The binder covers an exposed strand of a FixH family protein from Planococcus maritimus, along with a neighbouring patch of valine and isoleucine side chains. It is an 84-residue minibinder that meets this surface with its third strand and second helix.

Target sequence: MKQIKQIGFIGALLFLGACNAENATDTEVPEIIEADIQLPGEMDPGEEYQLQVAVSQGDEAVTDANEVVFELWNDSEGSDSTQVEADHIGEGIYEISQTFEDSAVYSVQTHVTARSVHIMPKRQFQVGEVTEEQVKKAEENAENQQSRHMDGHEAGGHH

Starting binder: GVRIFESSDNYIRVVLQFGDDIVEFEIRRPEDAKDDESDKLFRQLRQKIQEVLQKAKEDDDDDDYREVQQKIQKLIQDYYKKQQ

Here is the predicted structure of the unmutated complex.
């Protein structure tokens, strides 16, 4: 049994037994889909780490997201991105393993499609010891980037 | 605040940034769904998203980005529900 669809649809069969079905009305605002990027605290180049995103709707874990892809790039250099499909490891946690070869400022953007919503949270982070110049370059690149960063094949950026 | 709002007849992109947190939404209408009713529904979605973003800008409260996110997600979910 699921507390799922506000249980209201099963409860509708009990109209005579209760004054109402479950309270799943059209005016009810659905809980948001949240995708929370979870990164290791400190990372060093050449070591393998797990990167995670926790996907939830309200208090419920979303264990059946249609798509969870981690897109990663080196913002200190403005590199091309790498896309890695995540594995669901339980309770709405989606995970990849990643090794970063260079000390730099990187970005991760997760592409999460769930419950008819597509969201792409993005986080910038450091690997290893980074120079002031690397940080500054990464800030400039982040400010100039479109959501598709590196201008994928979509025409969604500013014109 | 709101960093980007872009749209066309078949595409909407919203980027919200609050401190270090960036949340992006993309809505792309299927290319083969070009009838008057589908066009109307998409324009209504765009207009409602615009209204949410404008209101958020006027409030000067960056701590409310979760409420803005919630409103946008509801509008998107309602849009897809009407497509069925």
């Amino acid at each position: 049994m699921k507390q799922i669809k506000q249980i209201g649809f099963i409860g509708a069969l009990l109209f005579l037994g209760a004054c109402n079905a479950e309270n799943a009305t059209d005016t009810e605002v659905p809980e948001i889909i949240e995708a929370d990027i979870q990164l290791p605290g400190e990372m060093d180049p050449g070591e393998e780490y797990q990167l995670q995103v926790a996907v939830s709707q309200g208090d419920e874990a979303v264990t059946d997201a249609n798509e969870v892809v981690f897109e990663l790039w080196n913002d200190s250099e403005g590199s091309d991105s790498t896309q890695v499909e995540a594995d669901h490891i339980g309770e709405g946690i989606y995970e990849i393993s990643q090794t970063f070869e260079d000390s730099a400022v990187y970005s991760v953007q997760t592409h999460v499609t769930a419950r008819s919503v597509h969201i792409m949270p993005k986080r910038q982070f450091q690997v290893g010891e980074v120079t002031e110049e690397q940080v500054k370059k990464a800030e400039e690149n982040a400010e100039n980037q479109q959501s598709r960063h590196m201008d994928g094949h979509e025409a969604g950026g500013h014109h | 605040g709101v960093r980007i709002f872009e749209s066309s007849d078949n595409y909407i992109r919203v980027v919200l940034q609050f401190g270090d947190d960036i949340v992006e939404f993309e809505i792309r209408r299927p290319e083969d769904a070009k009838d008057d009713e589908s066009d109307k529904l998409f324009r209504q979605l765009r207009q409602k998203i615009q209204e949410v973003l404008q209101k958020a800008k006027e409030d000067d409260d960056d701590d409310d980005y979760r409420e803005v996110q919630q409103k946008i997600q509801k509008l998107i979910q309602d849009y897809y529900k009407k497509q069925q």

At the start, binder Ile22 and Glu24 form backbone hydrogen bonds with target Lys122 and Met120, while binder Phe25 rests on target Val117 and Ile119. The binder's second helix lies across target Ile32 and Ile33, and its Arg66 forms a salt bridge with target Glu34.

All structures and outcomes here come from computation, with nothing measured in the lab. Each mutant is built on and compared with the reference, the best design so far.

## Mutant 1

Problem: What does I22V+Q77L do to the starting design?

Solution: It is predicted to improve binding and becomes the reference. Binder Val22 keeps the backbone bond to target Lys122 and now packs against it, while binder Leu77 offers target Val117 a nonpolar partner in place of glutamine. The binder shifts, bringing its Val23 against target Pro121 and giving its Glu26 a backbone bond to target His118. Longer strand pairing and better hydrophobic matching may both contribute.

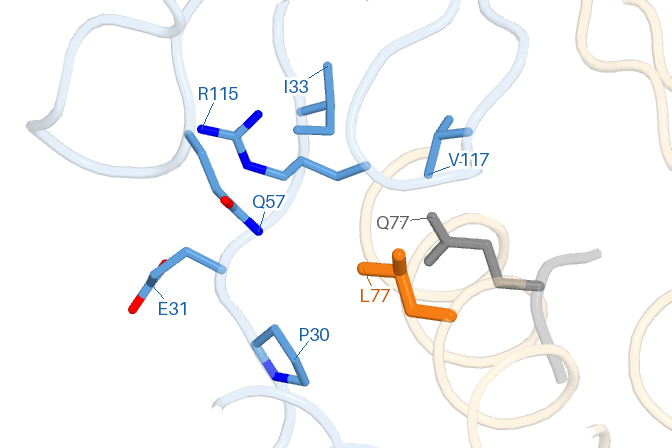
Q77L, with the old side chain gray, the new one orange, and target residues including Pro30, Ile33 and Val117 blue. Dashes in these pictures mark polar contacts in a single prediction; only those that persist from model to model count as bonds in the text.

## Mutant 2

Problem: How does I4S+F25Y+Q44E fare?

Solution: It is predicted to be helpful, and all three swaps stay. Binder Tyr25 still covers target Val117 and Ile119, adding a hydroxyl to a ring well suited to nonpolar neighbours. As the pose adjusts, binder position 4 on the first strand trades target Gln146 for His149. Position 44, in the binder's first helix, makes no lasting contact. No swap can be credited alone.

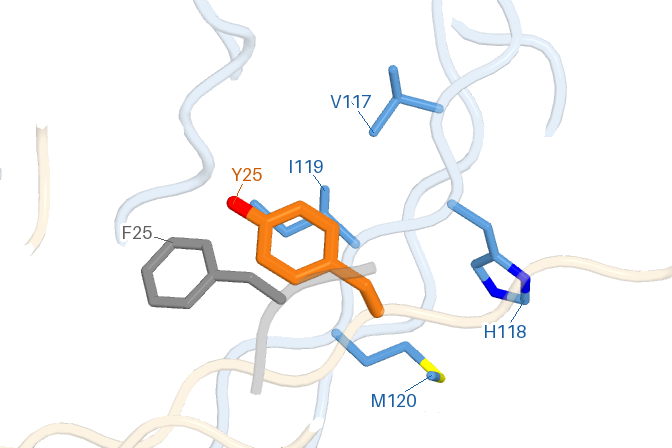
F25Y beside target Val117, His118, Ile119 and Met120.

## Mutant 3

Problem: What follows from S4Y+Y11S+D21I, one swap on each of three strands?

Solution: The set is predicted to be harmless but brings no gain, so the reference stands. Binder Tyr4 reaches target Gln146 and Met150 as well as His149. Binder position 21 loses a faint contact with target Arg123, and position 11 stays unengaged. Touching more of the target does not guarantee an improvement.

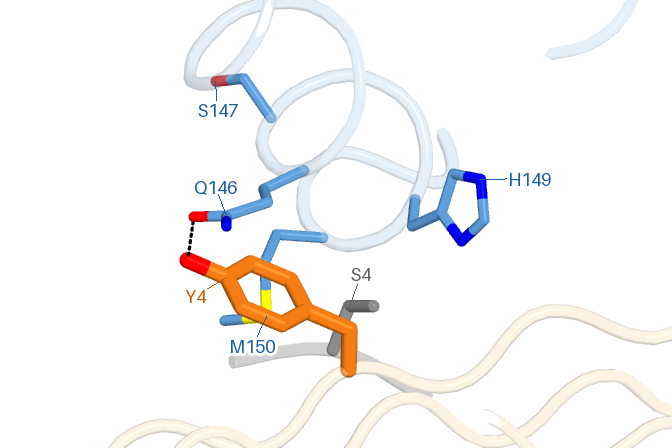
S4Y near target Gln146, His149 and Met150.

## Mutant 4

Problem: How does the third strand respond to Y25R+E26L?

Solution: The pair is predicted to impair binding severely and is dropped. In the reference, binder Tyr25 covers target Val117 and Ile119, and binder Glu26 pairs with the backbone of target His118. The mutant cannot be placed reliably, so its contacts are unknown. Putting a charge over a hydrophobic patch is a plausible cause, though E26L may share the blame.

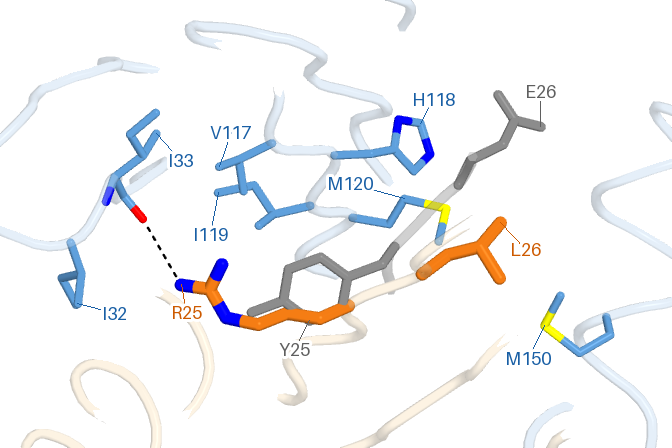
Y25R+E26L with target residues including Val117, His118 and Ile119.

## Mutant 5

Problem: What happens with Y11M+Y25L?

Solution: It is predicted to be harmful and is not kept. In the shifted complex, binder Leu25 holds target Ile119 but loses Val117, while binder position 11 has no stable contact either way. Leucine is hydrophobic, but it may lack the breadth that lets an aromatic ring span both residues.

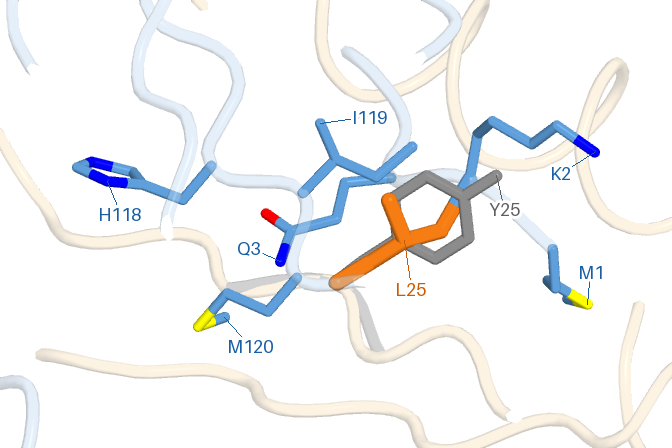
Y25L near target His118, Ile119 and Met120, with the old binder overlaid on the new pose.

## Mutant 6

Problem: What comes of removing two charges with E6T+R13Q?

Solution: This is predicted to impair binding, so the reference stays. Binder Glu6 lies against target His149 and binder Arg13 grazes it, but neither replacement keeps a steady contact, and the pose moves. The shorter side chains may not reach far enough from the first two strands.

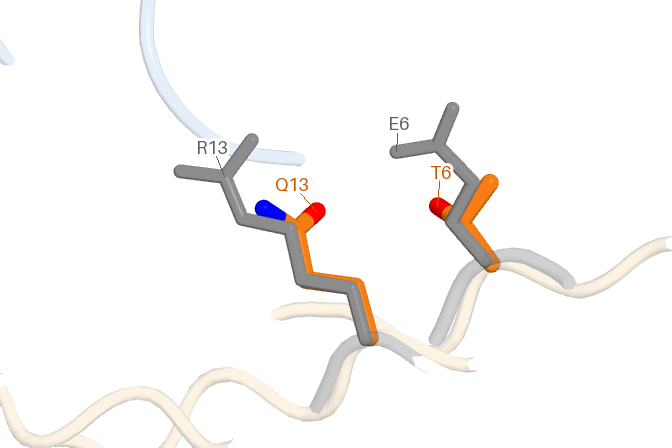
E6T+R13Q, with the old binder overlaid on the new pose and no target residue close enough to draw.

## Mutant 7

Problem: Where does E24G+K40R lead?

Solution: It is predicted to improve binding and becomes the new reference. Binder Gly24 gives up a hydrogen bond to target Gln109 and packing against Met120, but keeps the backbone bond to Met120. The binder resettles, and its Arg3 hydrogen-bonds to the backbone of target Ala142 and Glu143. Binder position 40 stays out of contact, which suggests that removing the glutamate side chain permits a better fit.

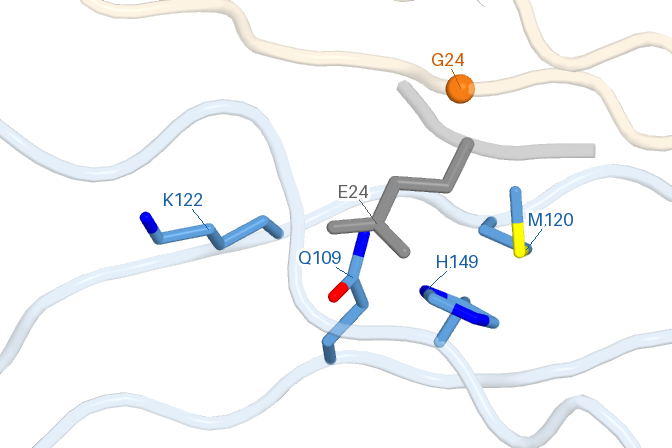
E24G among target Gln109, Met120, Lys122 and His149.

## Mutant 8

Problem: What is the effect of S4T+V22I+G24E?

Solution: It is predicted to be harmful and is discarded. Binder Glu24 regains its old contacts, binder Ile22 adds packing against target Gln146, and binder Thr4 bonds to that residue's backbone. Yet the pose changes and binder Arg3 loses its hydrogen bonds. This fits a preference for glycine at position 24 without isolating it.

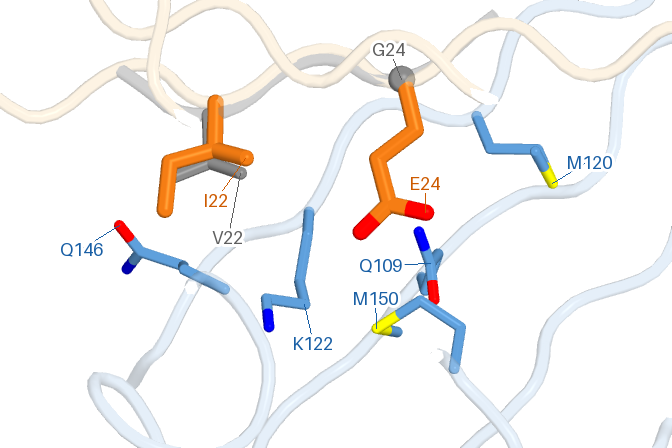
G24E+V22I with target residues including Gln109, Met120, Lys122 and Gln146.

## Mutant 9

Problem: How does S4A+R13E+I76L compare?

Solution: It is predicted to impair binding and is set aside. Binder position 4 moves from target Gln146 to Met150, binder Glu13 brushes target Met120 and His149, and binder position 76 grazes target Val117 instead of Ser116. The binder's Arg3 again loses its hydrogen bonds as the pose shifts, and these light contacts may not compensate.

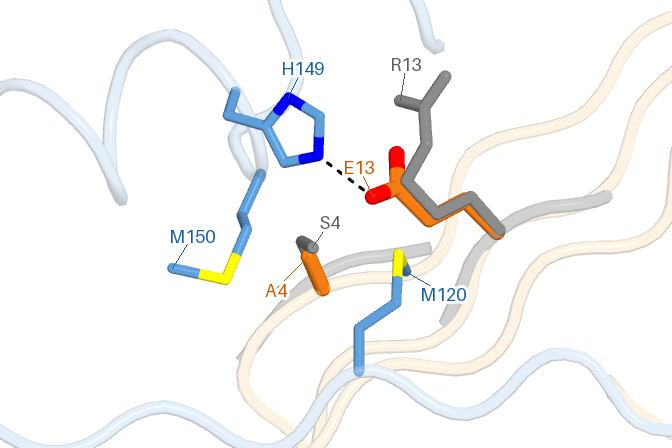
R13E+S4A near target Met120, His149 and Met150, with the old binder overlaid on the new pose.

## Mutant 10

Problem: What does V23Q+R28S do on the third strand?

Solution: It is predicted to be very harmful, and the reference holds. Binder Val23 nestles against target Ile119 and Pro121, whereas glutamine keeps only Pro121. Binder Ser28 also loses the arginine's contact with target Asp151. A polar amide probably suits the nonpolar site poorly, but either loss could matter.

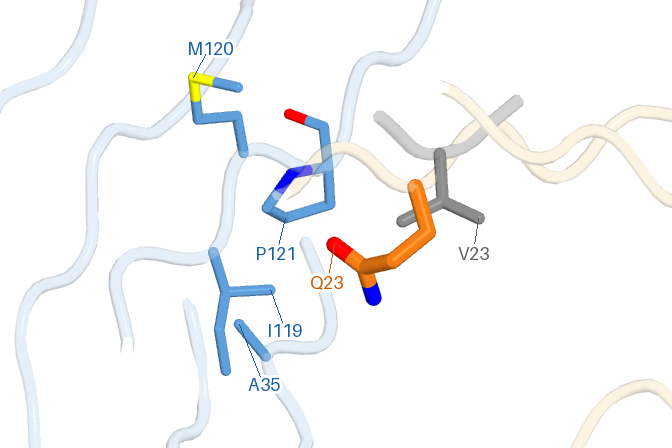
V23Q beside target Ala35, Ile119, Met120 and Pro121.

## Mutant 11

Problem: What about F18Y+D20E+K34N?

Solution: It is predicted to be helpful, and all three swaps carry forward. Binder position 18 lies on the second strand, and positions 20 and 34 are in loops. None holds a contact with the target before or after, so the contacts do not explain the gain.

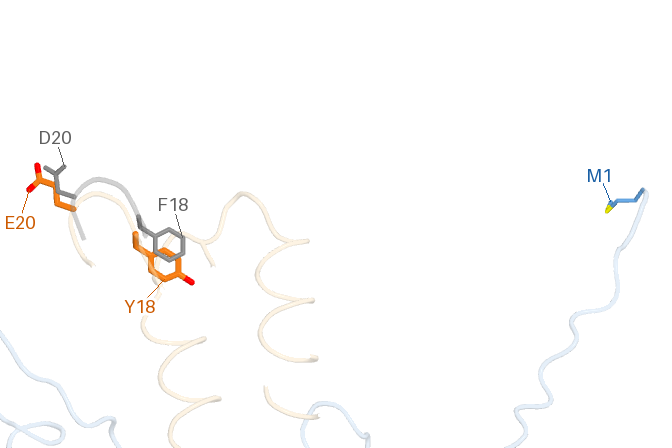
D20E+F18Y with target Met1.

## Mutant 12

Problem: How does V23F+E26N+Q69F turn out?

Solution: It is predicted to impair binding greatly and is dropped. In the reference, binder Val23 fits against target Ile119 and Pro121, binder Glu26 bonds to and packs against target His118, and binder Gln69 skims target Ile32 and Ile119. The mutant has no trustworthy pose. Two new rings may crowd the area around Ile119, and asparagine may serve His118 less well.

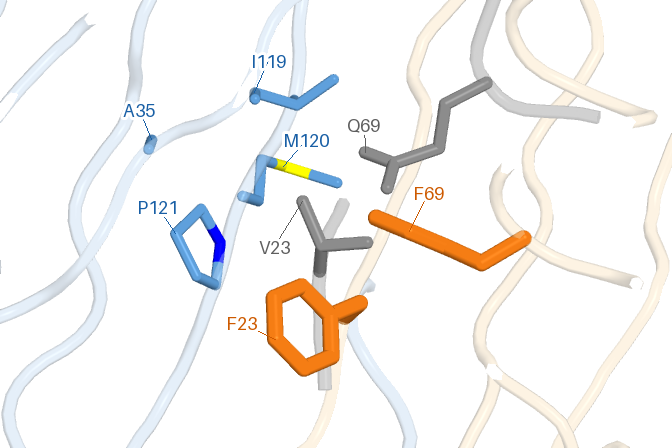
V23F+Q69F near target Ala35, Ile119, Met120 and Pro121.

## Mutant 13

Problem: What results from A56G+D62P?

Solution: It is predicted to be neutral, leaving the reference unchanged. Glycine loosens a backbone and proline stiffens one, but these sites in the binder's first helix and a loop make no lasting target contact in either form.

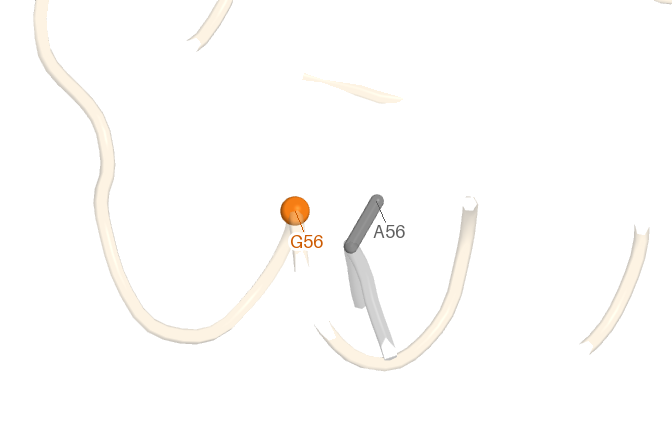
A56G, with no target residue near enough to draw.

## Mutant 14

Problem: How does the binder take R3Y+S38A+V52A?

Solution: The set is predicted to be harmful and is not adopted. Binder Arg3 packs against target Gln146, while tyrosine finds no steady partner. The shifted pose gains a salt bridge from binder Lys81 to target Asp26, apparently too little to compensate. The two swaps in the binder's first helix make no stable target contact, though they could affect its fold.

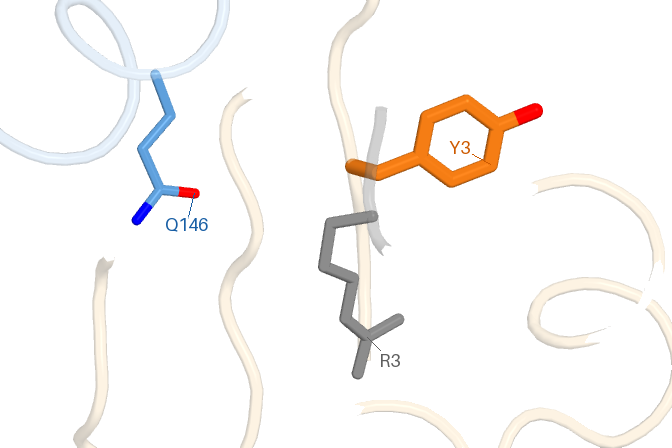
R3Y beside target Gln146.

## Mutant 15

Problem: What is the outcome of D21E+Y80K?

Solution: It is predicted to be harmless, and the reference stays. Binder position 21 has no steady partner, and position 80 on the second helix only grazes target Ser116 as either tyrosine or lysine. So light a contact probably demands little of the side chain.

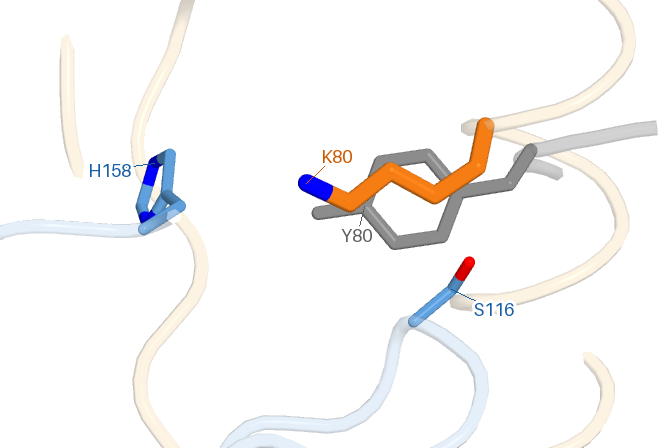
Y80K near target Ser116 and His158.

## Mutant 16

Problem: What happens when D35S+D64N removes two negative charges?

Solution: Predicted binding is about the same, and neither swap is kept. Both binder positions lie in loops without lasting target contacts before or after, so their charges seem to matter little here.

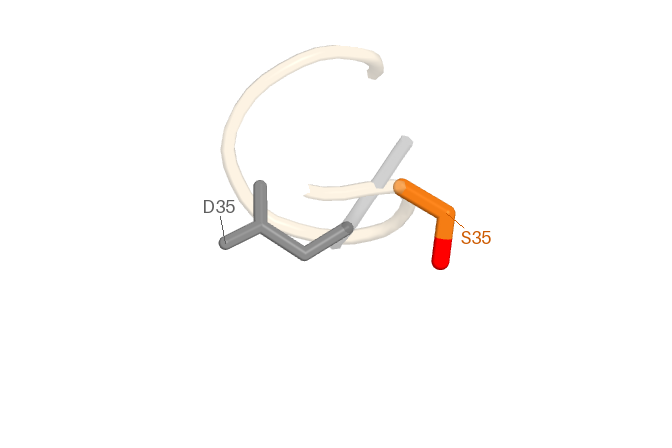
D35S, with no target residue within drawing range.

## Mutant 17

Problem: How does E6V+V23I perform?

Solution: It is predicted to be strongly harmful and is rejected. Binder Ile23 touches target Ile119 and Pro121 just as valine does, and binder Val6 gains packing against target His149 and Met150. These contacts do not explain the loss. Position 23 may have no room for an extra carbon, but E6V could also be responsible.

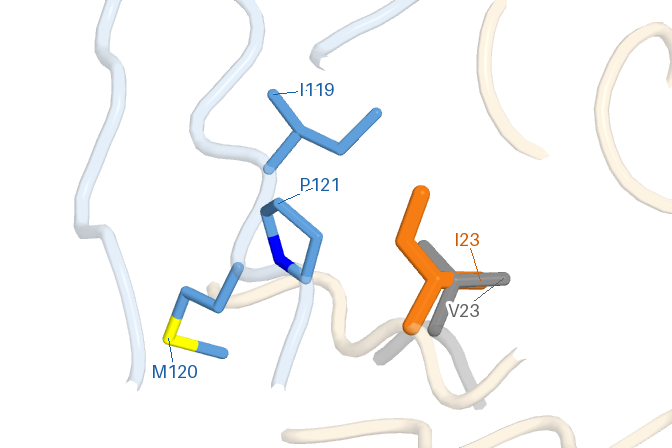
V23I beside target Ile119, Met120 and Pro121.

## Mutant 18

Problem: What does D21E+D61S+Y80K bring?

Solution: It is predicted to be neutral, so the reference remains. Despite a shift in pose, binder Lys80 skims target Ser116 as tyrosine does, and binder positions 21 and 61 stay unengaged.

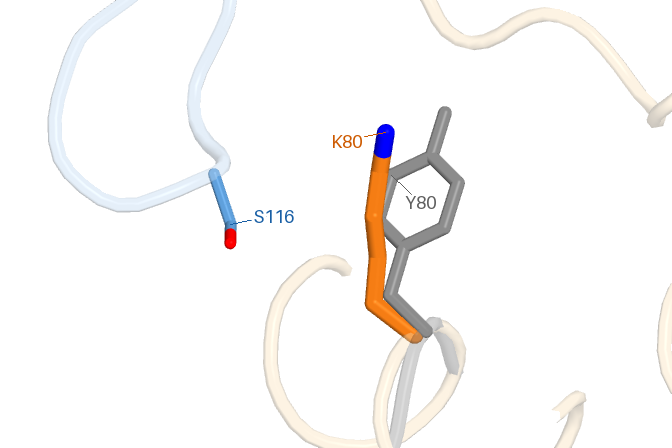
Y80K near target Ser116, with the old binder overlaid on the new pose.

## What the predictions favor

The best design is mutant 11, predicted to bind far better than the start. It carries I4S+F18Y+D20E+I22V+E24G+F25Y+K34N+K40R+Q44E+Q77L.

Final binder: GVRSFESSDNYIRVVLQYGEDVVGYEIRRPEDANDDESDRLFRELRQKIQEVLQKAKEDDDDDDYREVQQKIQKLILDYYKKQQ

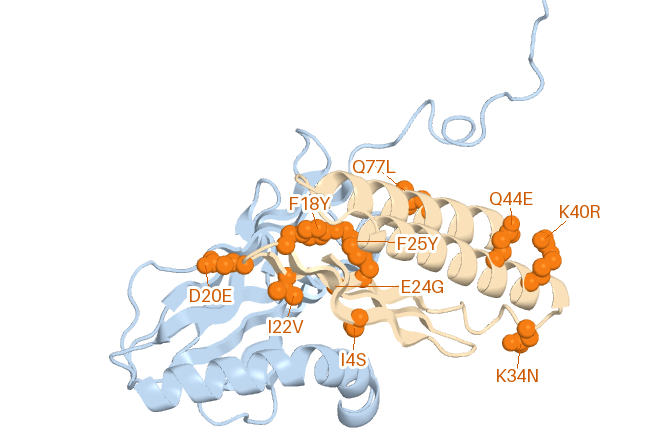
The whole final complex, with the target pale blue, the binder pale orange and side chains that differ from the start as orange spheres.

The predictions favor a binder strand whose positions 22, 24 and 26 pair with the backbone of target Lys122, Met120 and His118. Along that strand they favor compact valines at 22 and 23, glycine at 24, an aromatic ring at 25 spanning target Val117 and Ile119, and a glutamate at 26 that hydrogen-bonds to target His118.

The second helix completes the modelled interface. Binder Leu77 gives target Val117 a hydrophobic partner, binder Gln70 and Gln73 cover target Ile32, and Gln73 also bonds to the backbone of target Ile33. Binder Arg66 supplies a positive charge for target Glu34, though positions 66, 70 and 73 are never varied. From the first strand, the binder's long Arg3 reaches target Gln146.

Because the swaps come in groups, each preference is an inference. The predictions argue most strongly against polar or larger residues at binder position 23, a charge at 25 and replacing Glu26. They also disfavor losing the ring at 25, restoring glutamate at 24, and replacing the binder's Arg3, Glu6 or Arg13.